# An antibody Fv against the BRCT domain of a DNA ligase

Let us begin with a glutamate. It sat in a loop of our target, the BRCT domain of DNA ligase from Lacticaseibacillus casei, and the heavy-chain loops of an antibody Fv gathered around it.

Here is the target: VKDSFVAGKTVVITGKFAEFSRPALTKQLEGLGAKVTGSVSKKTDLLIAGDAAGSKLAKAQSLNVPIMNETELLANLKD

Here is the starting design: VH: QITLKESGPTLVKPTQTLTLTCTVSGFSLTDYPVHWIRQPPGKALEWLGVIYRAGFARYNAAFMSRLTITKDNSKNQVVLTMNNMDPVDTATYYCARQDSETFAADYWGQGTLVTVSS VL: DIQMTQSPSSLSASVGDRVTITCKASQDIGKLVAWYQQKPGKAPKLLIYDSSNRATGVPDRFSGSGYGTDFTFTISSLQPEDIATYFCQQYILIPLTFGQGTKLEIK

Predicted structure:
């Protein structure tokens, strides 16, 4: 695992993404060193939220978990 | 009726830069990513890169140093530029649309053969 | 990169035969595999996506199955117009990668 914007981080993915299926995005983030989990908790380092993000977005806001949208995600995926 | 059509030179000399244009019809480039894939004669298909709806491109690392993909949404054009062509780059070059629901390449252009030879 | 290893490389069968082609991914790709038909001088045509779903307009004789690393493409009753090369392709991770193809001929 190389240094990346998610290396060693616990990440939650929620919502619908225009450019990626969620399984494809999960695989890519795991390749960058992320631990992708299904639930937002105080241990979550980053929520990546697409459209219609729902209750996980609200929980991330209440726990002050950093939130990244798809545009920001794409900017971070470039080398 | 959804179509993609590749156009550009069919013969390129070694070291020259290849520029290919994919012209699309029947859909908007603001709604669908477009991929470039090539096929050397008698060999497997080889993915080159993608330009996403938002205009951000991603590339196969093997070609990244000499490859650029851009687009002009208003002209319905996606442009592939590949520097420093070599005879091993001889292939049929395709553009293909990524479907918004399945993410699979559902429509392909007919392809254009590019021969790299002295 | 994810390698897609396709088997067999070529296949000869009679009209009406059941044809099976396999594809093995070098790592888990879930169900994100597509199968394409390519006739000589033509672009690939999408037949199957998500391992088992037929694309619009694709005849029922074409089917697919598998999850994880091992995938199967089947033509239940081979027709003369099915002469082509068939490719699998993973689309979970860039670079997107294709099997080397199976050239299908009619005896």
């Amino acid at each position: 695992v190389k240094d990346s914007f998610v290396a060693g981080k616990t990440v939650v993915i929620t919502g619908k993404f225009a450019e990626f299926s969620r399984p494809a995005l999960t695989k890519q983030l795991e390749g960058l060193g992320a631990k992708v989990t299904g639930s937002v908790s105080k241990k979550t380092d980053l929520l990546i939220a697409g459209d219609a993000a729902g209750s996980k977005l609200a929980k991330a806001q209440s726990l002050n978990v950093p939130i990244m949208n798809e545009t920001e995600l794409l900017a971070n995926l470039k080398d | 009726q959804i179509t993609l059509k590749e156009s550009g030179p069919t013969l390129v000399k070694p070291t020259q830069t290849l520029t290919l244009t994919c012209t699309v019809s029947g859909f908007s480039l603001t709604d669908y990513p477009v991929h470039w894939i090539r096929q050397p004669p008698g060999k497997a298909l080889e993915w080159l890169g993608v330009i996403y709806r938002a205009g951000f491109a991603r590339y196969n690392a093997a070609f990244m140093s000499r490859l650029t993909i851009t687009k002009d949404n208003s002209k319905n054009q996606v442009v592939l530029t590949m520097n420093n062509m070599d005879p091993v780059d001889t292939a049929t070059y395709y553009c293909a649309r990524q479907d918004s629901e399945t993410f699979a390449a559902d429509y392909w252009g007919q392809g254009t053969l590019v021969t790299v030879s002295s | 990169d994810i390698q897609m290893t396709q088997s067999p490389s070529s296949l000869s069968a009679s009209v009406g035969d059941r044809v099976t082609i396999t594809c093995k991914a070098s790592q888990d790709i879930g169900k994100l595999v597509a199968w394409y038909q390519q006739k000589p001088g033509k672009a690939p045509k999408l037949l199957i996506y998500d391992s088992s779903n037929r694309a619009t307009g694709v005849p029922d004789r074409f089917s697919g199955s598998g999850y994880g690393t091992d995938f199967t493409f089947t033509i239940s009753s081979l027709q003369p117009e099915d002469i082509a090369t068939y490719f699998c392709q993973q689309y979970i991770l860039i670079p997107l990668t294709f099997g080397q193809g199976t050239k299908l001929e009619i005896k």

Every structure and binding effect you will meet was computed by a model, and none was measured. Numbering runs sequentially along each chain, without an antibody scheme.

Our glutamate was target E19. Nearby, heavy-chain CDR-H2 reached target L74 and K78, while the light-chain loops lay against the target helix spanning P23 to Q28.

## Trial 1: Heavy-chain R53Q and F56D

The complex with the heavy-chain R53Q and F56D variant was predicted to be far less tight than with the starting design, our running best. In CDR-H2, R53 had rested against target A18 and E19, and F56 against target L74 and K78. The variant could not be placed reliably, so contacts cannot apportion the blame.

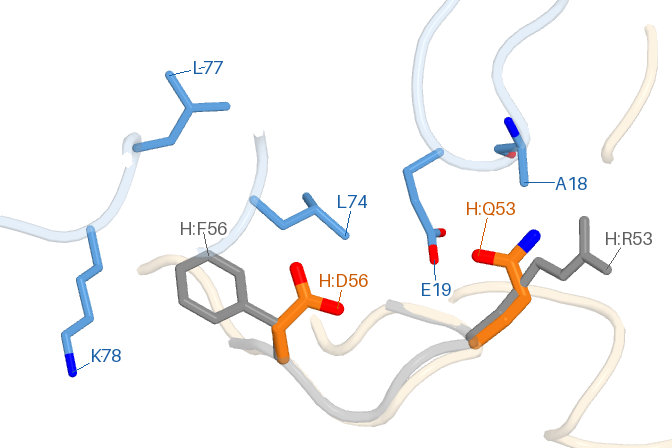
Heavy-chain R53Q and F56D are overlaid on the earlier pose near target A18, E19, L74 and K78, with old side chains gray, new ones orange and target residues blue. Each close-up shows one of several predicted models, with close polar atoms joined by dashes; some don't hold up in repeat predictions, and the text doesn't count them.

## Trial 2: Heavy-chain F103Y

Bearing heavy-chain F103Y, the binder was predicted to bind with about unchanged strength. This CDR-H3 ring still covered target E19, F20 and S21, and its new hydroxyl hydrogen-bonded to the backbone of target F17 and F20. Perhaps those bonds only repaid the cost of shedding water. The substitution was not kept.

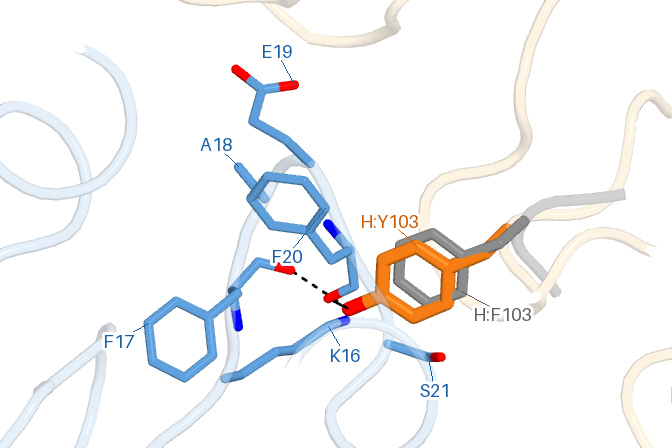
Heavy-chain F103Y is shown beside target K16 through S21.

## Trial 3: Heavy-chain P33R

Benchmarked against the running best, heavy-chain P33R ranked lower for predicted binding. The CDR-H1 proline had only grazed target E19, whereas arginine formed a salt bridge with it and bonded to its backbone. But heavy-chain Q98 lost its own bond to that backbone, suggesting that the long newcomer displaced a useful partner.

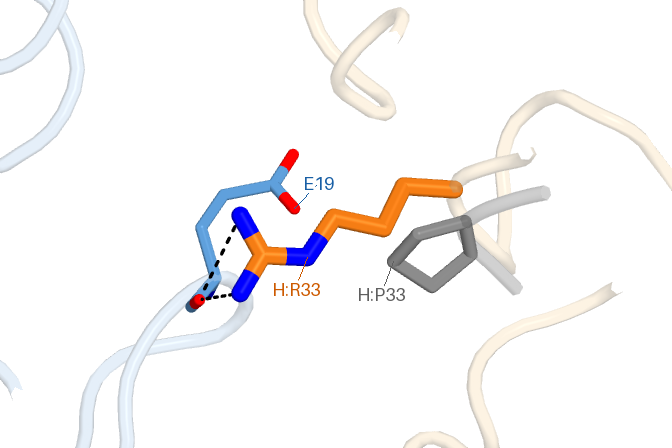
Heavy-chain P33R is shown with target E19.

## Trial 4: Heavy-chain P33S

Assessed for binding to the target, heavy-chain P33S was predicted to bind more strongly than the running best. Serine hydrogen-bonded to target E19, apparently small enough to leave heavy-chain Q98 undisturbed. Heavy-chain R53 gained a salt bridge to target E19, and heavy-chain R58 another to target D79, although heavy-chain A54 lost its backbone bond to the glutamate. This became the running best.

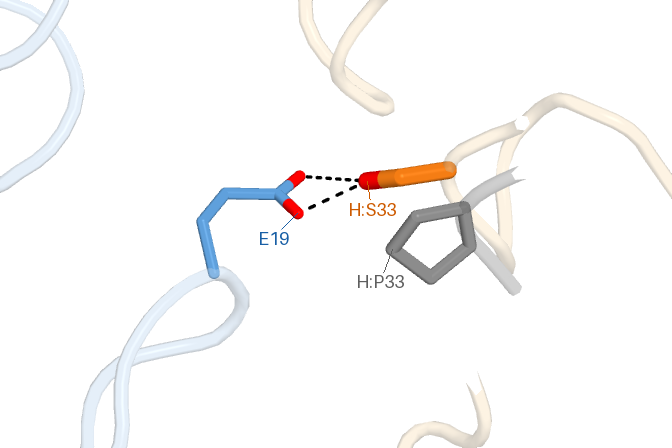
Heavy-chain P33S is shown with target E19.

## Trial 5: Heavy-chain Y52F and F103Y, light-chain L32E

The computed effect of heavy-chain Y52F and F103Y with light-chain L32E was detrimental. Heavy-chain F52 added contact with target F20, and heavy-chain Y103 bonded to target K16 and the loop backbone. In CDR-L1, glutamate bonded to target S21, which leucine had merely brushed. Partly burying that charge may have been costly, but no substitution was isolated.

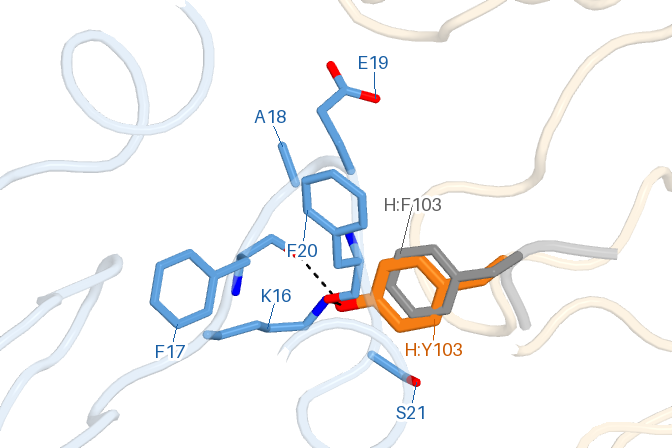
Heavy-chain F103Y is shown beside target K16 through S21.

## Trial 6: Heavy-chain Y52F and Q98L

The complex carrying heavy-chain Y52F and Q98L was modelled as far less tight than the running best. The ring still met target E19 and L74, but leucine in CDR-H3 could not replace glutamine's hydrogen bond to the target E19 backbone. That loss seemed the likelier cause.

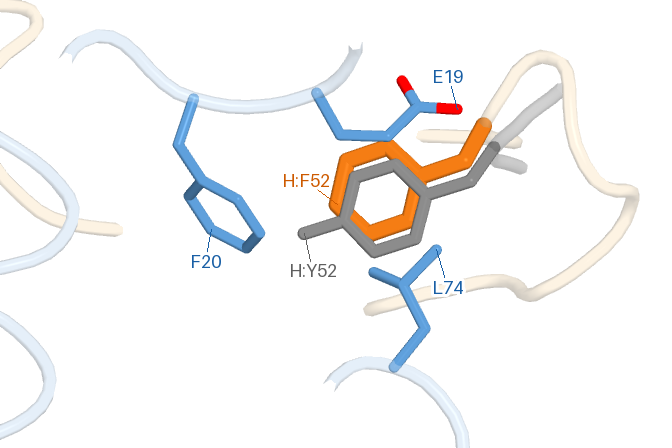
Heavy-chain Y52F is shown with target E19, F20 and L74.

## Trial 7: Heavy-chain Y52G and E101N

Bearing heavy-chain Y52G and E101N, the binder was expected to bind far less strongly. Glycine removed the ring lying against target E19 and L74, while asparagine removed a CDR-H3 salt bridge to target K16. The antibody shifted into another pose, and either loss could have unseated it.

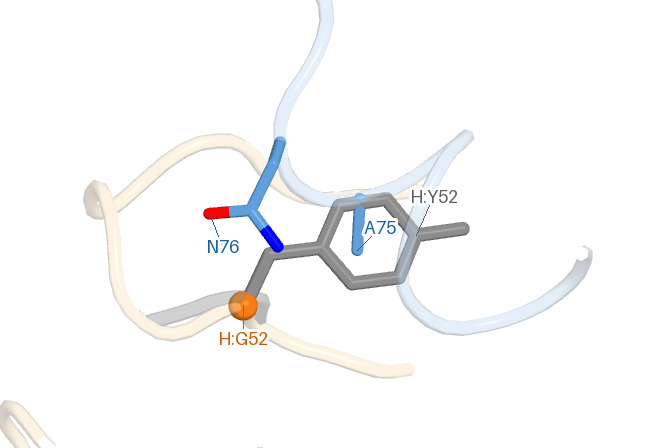
Heavy-chain Y52G is shown near target A75 and N76, with the old binder overlaid on the new pose.

## Trial 8: Heavy-chain Y52F and R58L

Against the running best, heavy-chain Y52F with R58L ranked about equally for predicted binding and was not kept. Leucine surrendered arginine's hydrogen bond to target Q28 and salt bridge to target D79, yet stayed against target L77. Phenylalanine added contact with target F20, so nonpolar packing may have compensated.

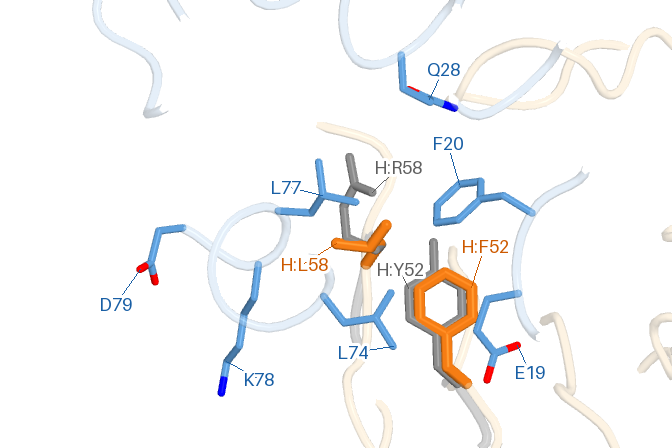
Heavy-chain R58L and Y52F are shown with target E19, F20, Q28, L74, L77 and D79.

## Trial 9: Heavy-chain R53N and F103S

When heavy-chain R53N with F103S was assessed, predicted binding fell far below the running best. The substitutions removed a salt bridge to target E19 and the ring covering target E19 through S21. No dependable pose emerged, so a weakened hold on that loop is only an inference.

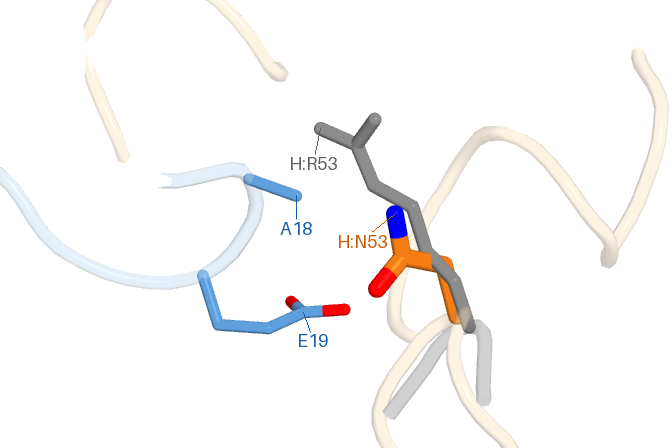
Heavy-chain R53N is overlaid on the earlier pose beside target A18 and E19.

## Trial 10: Heavy-chain F103Y, light-chain G30E

The effect of heavy-chain F103Y with light-chain G30E on predicted binding was favorable. Tyrosine again bonded to the backbone of target F17 and F20. In CDR-L1, glutamate leaned on target P23, where glycine had made no lasting contact. Tyrosine's earlier neutrality pointed toward that new packing, although it had been tested alone on a different background. Both substitutions entered the running best.

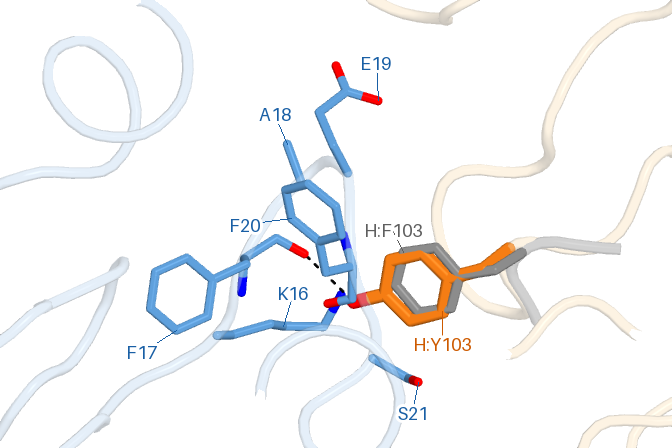
Heavy-chain F103Y is shown beside target K16 through S21.

## Trial 11: Heavy-chain F56Q

The complex with heavy-chain F56Q was predicted to be less tight than the running best. Phenylalanine had spanned target L74, A75 and K78; glutamine reached only the leucine, and neighboring binder residues lost contacts with target K78 and D79. This patch apparently preferred a broad hydrophobic partner.

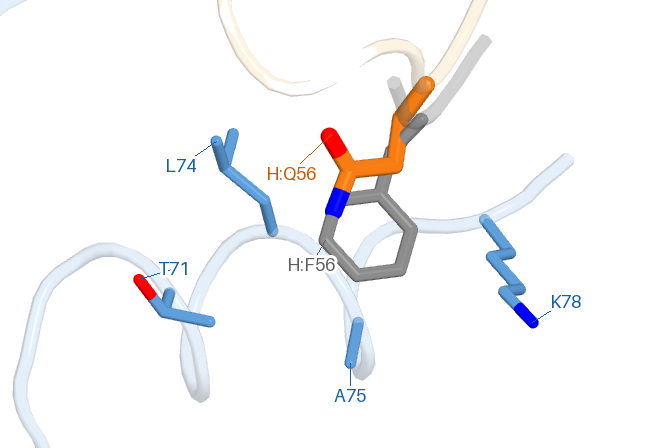
Heavy-chain F56Q is shown with target T71, L74, A75 and K78.

## Trial 12: Heavy-chain Y52F and R58L, light-chain L32E

Bearing heavy-chain Y52F and R58L with light-chain L32E, the binder was predicted to bind less strongly. The new glutamate engaged target S21 and P23, while CDR-H2 lost bonds to target D79. Because the heavy-chain pair had been neutral on an earlier background, suspicion again fell on the light-chain charge.

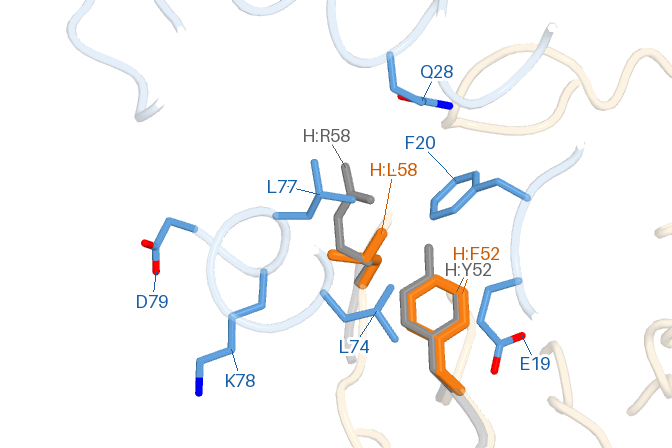
Heavy-chain R58L and Y52F are shown with target E19, F20, Q28, L74, L77 and D79.

## Trial 13: Heavy-chain F56I and R58L, light-chain I94L

Benchmarked against the running best, heavy-chain F56I and R58L with light-chain I94L ranked about equally for computed binding. Isoleucine retained contact with target L74 and K78, and heavy-chain L58 with target L77 and K78, which perhaps made the lost bonds to target D79 affordable. Light-chain position 94 skimmed target Q28 either way. None was carried forward.

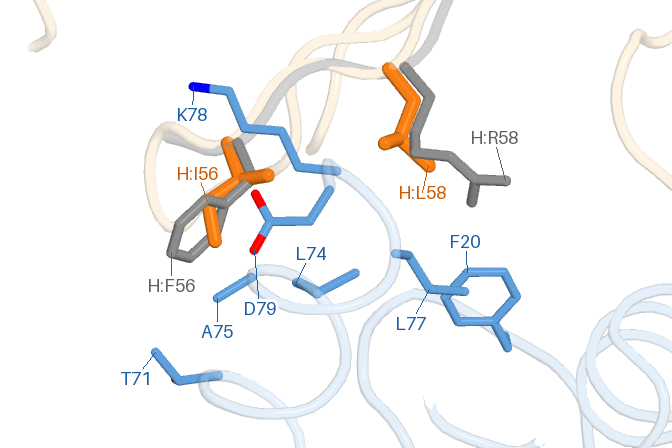
Heavy-chain R58L and F56I are shown with target L74, A75, L77, K78 and D79.

## Trial 14: Heavy-chain R58V and Q98T, light-chain L93Q

Assessed together, heavy-chain R58V and Q98T with light-chain L93Q gave far weaker predicted binding than the running best. The arginine had engaged target Q28 and L77 through D79, the glutamine the target E19 backbone, and the leucine target K27 and Q28. Losing heavy-chain Q98 was again a plausible cause, but no trustworthy pose was available to check.

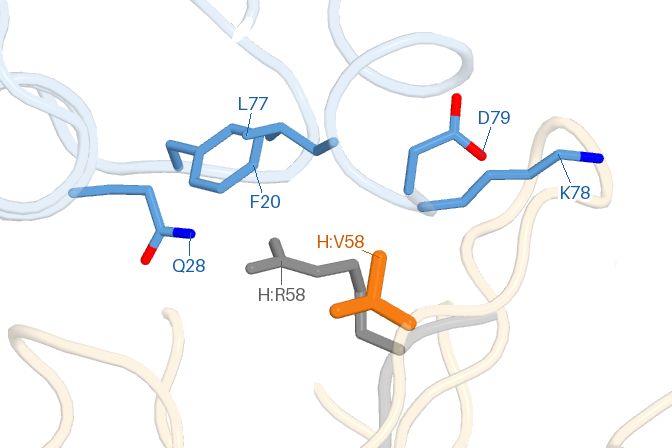
Heavy-chain R58V is shown with target F20, Q28, L77, K78 and D79.

## Trial 15: Heavy-chain Y59L, light-chain E30Q and L93D

The modelled effect of heavy-chain Y59L with light-chain E30Q and L93D on binding was favorable. Each position kept its partners: heavy-chain L59 met target D79, light-chain Q30 target P23, and light-chain D93, in CDR-L3, target K27 and Q28. Light-chain L32 now settled against target A24, and the backbone of light-chain I92 bonded to target Q28. Aspartate may have suited the nearby lysine, though no salt bridge appeared and the credit cannot be divided. All three entered the running best.

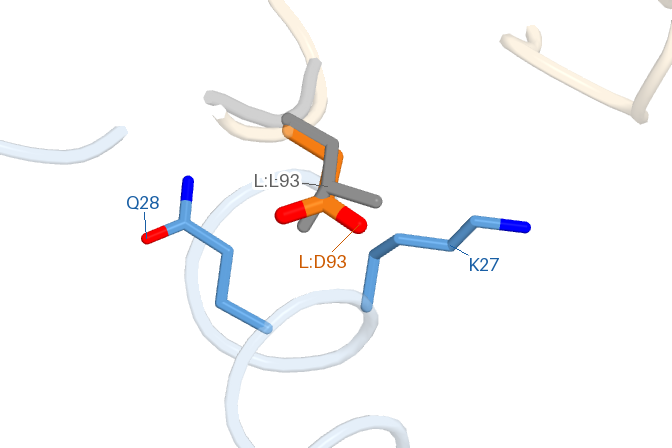
Light-chain L93D is shown with target K27 and Q28.

## Trial 16: Heavy-chain F56Y, L59D and Q98Y

The complex carrying heavy-chain F56Y, L59D and Q98Y was predicted to be less tight than the running best. Heavy-chain Y56 preserved the ring's contacts, but heavy-chain D59 let go of target D79, possibly through charge repulsion. Target E19 also lost its hydrogen bonds from heavy-chain positions 98 and 33.

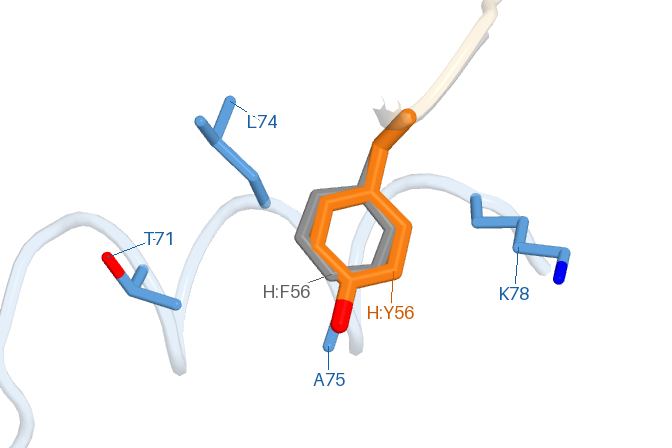
Heavy-chain F56Y is shown with target T71, L74, A75 and K78.

## The substitutions carried forward

The overall best came from trial 15 and was predicted to bind far better than the start. It carried heavy-chain P33S, Y59L and F103Y, with light-chain G30Q and L93D.

Here is its sequence: VH: QITLKESGPTLVKPTQTLTLTCTVSGFSLTDYSVHWIRQPPGKALEWLGVIYRAGFARLNAAFMSRLTITKDNSKNQVVLTMNNMDPVDTATYYCARQDSETYAADYWGQGTLVTVSS VL: DIQMTQSPSSLSASVGDRVTITCKASQDIQKLVAWYQQKPGKAPKLLIYDSSNRATGVPDRFSGSGYGTDFTFTISSLQPEDIATYFCQQYIDIPLTFGQGTKLEIK

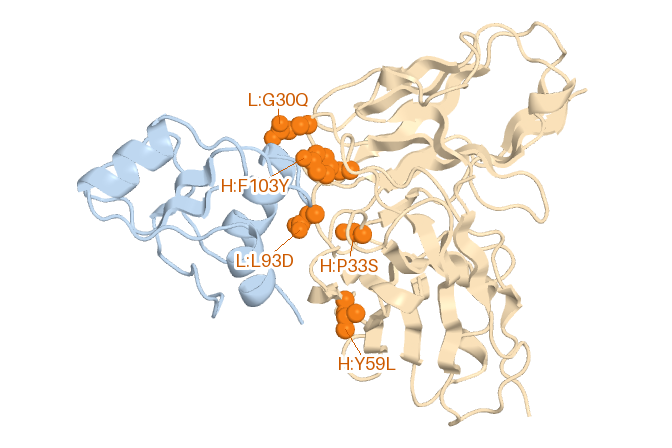
The whole final complex is shown with the target pale blue, the binder pale orange and side chains differing from the start as orange spheres.

So what did this target want? Around target E19, the predictions favored a small hydrogen-bonding serine at heavy-chain 33, arginine at 53 and glutamine at 98, flanked by aromatic rings at 52 and 103, with heavy-chain E101 facing target K16. Near target L74 they favored a hydrophobic side chain at heavy-chain 56, and accepted arginine or leucine at 58. Along target P23 to Q28, the preferred light-chain combination was Q30, L32, I92 and D93.

The predictions disfavored arginine at heavy-chain 33 and glutamine at heavy-chain 56. With less certainty, because those substitutions came in groups, they also argued against glutamate at light-chain 32, aspartate at heavy-chain 59, replacing heavy-chain R53 or Q98, and stripping away either ring beside target E19.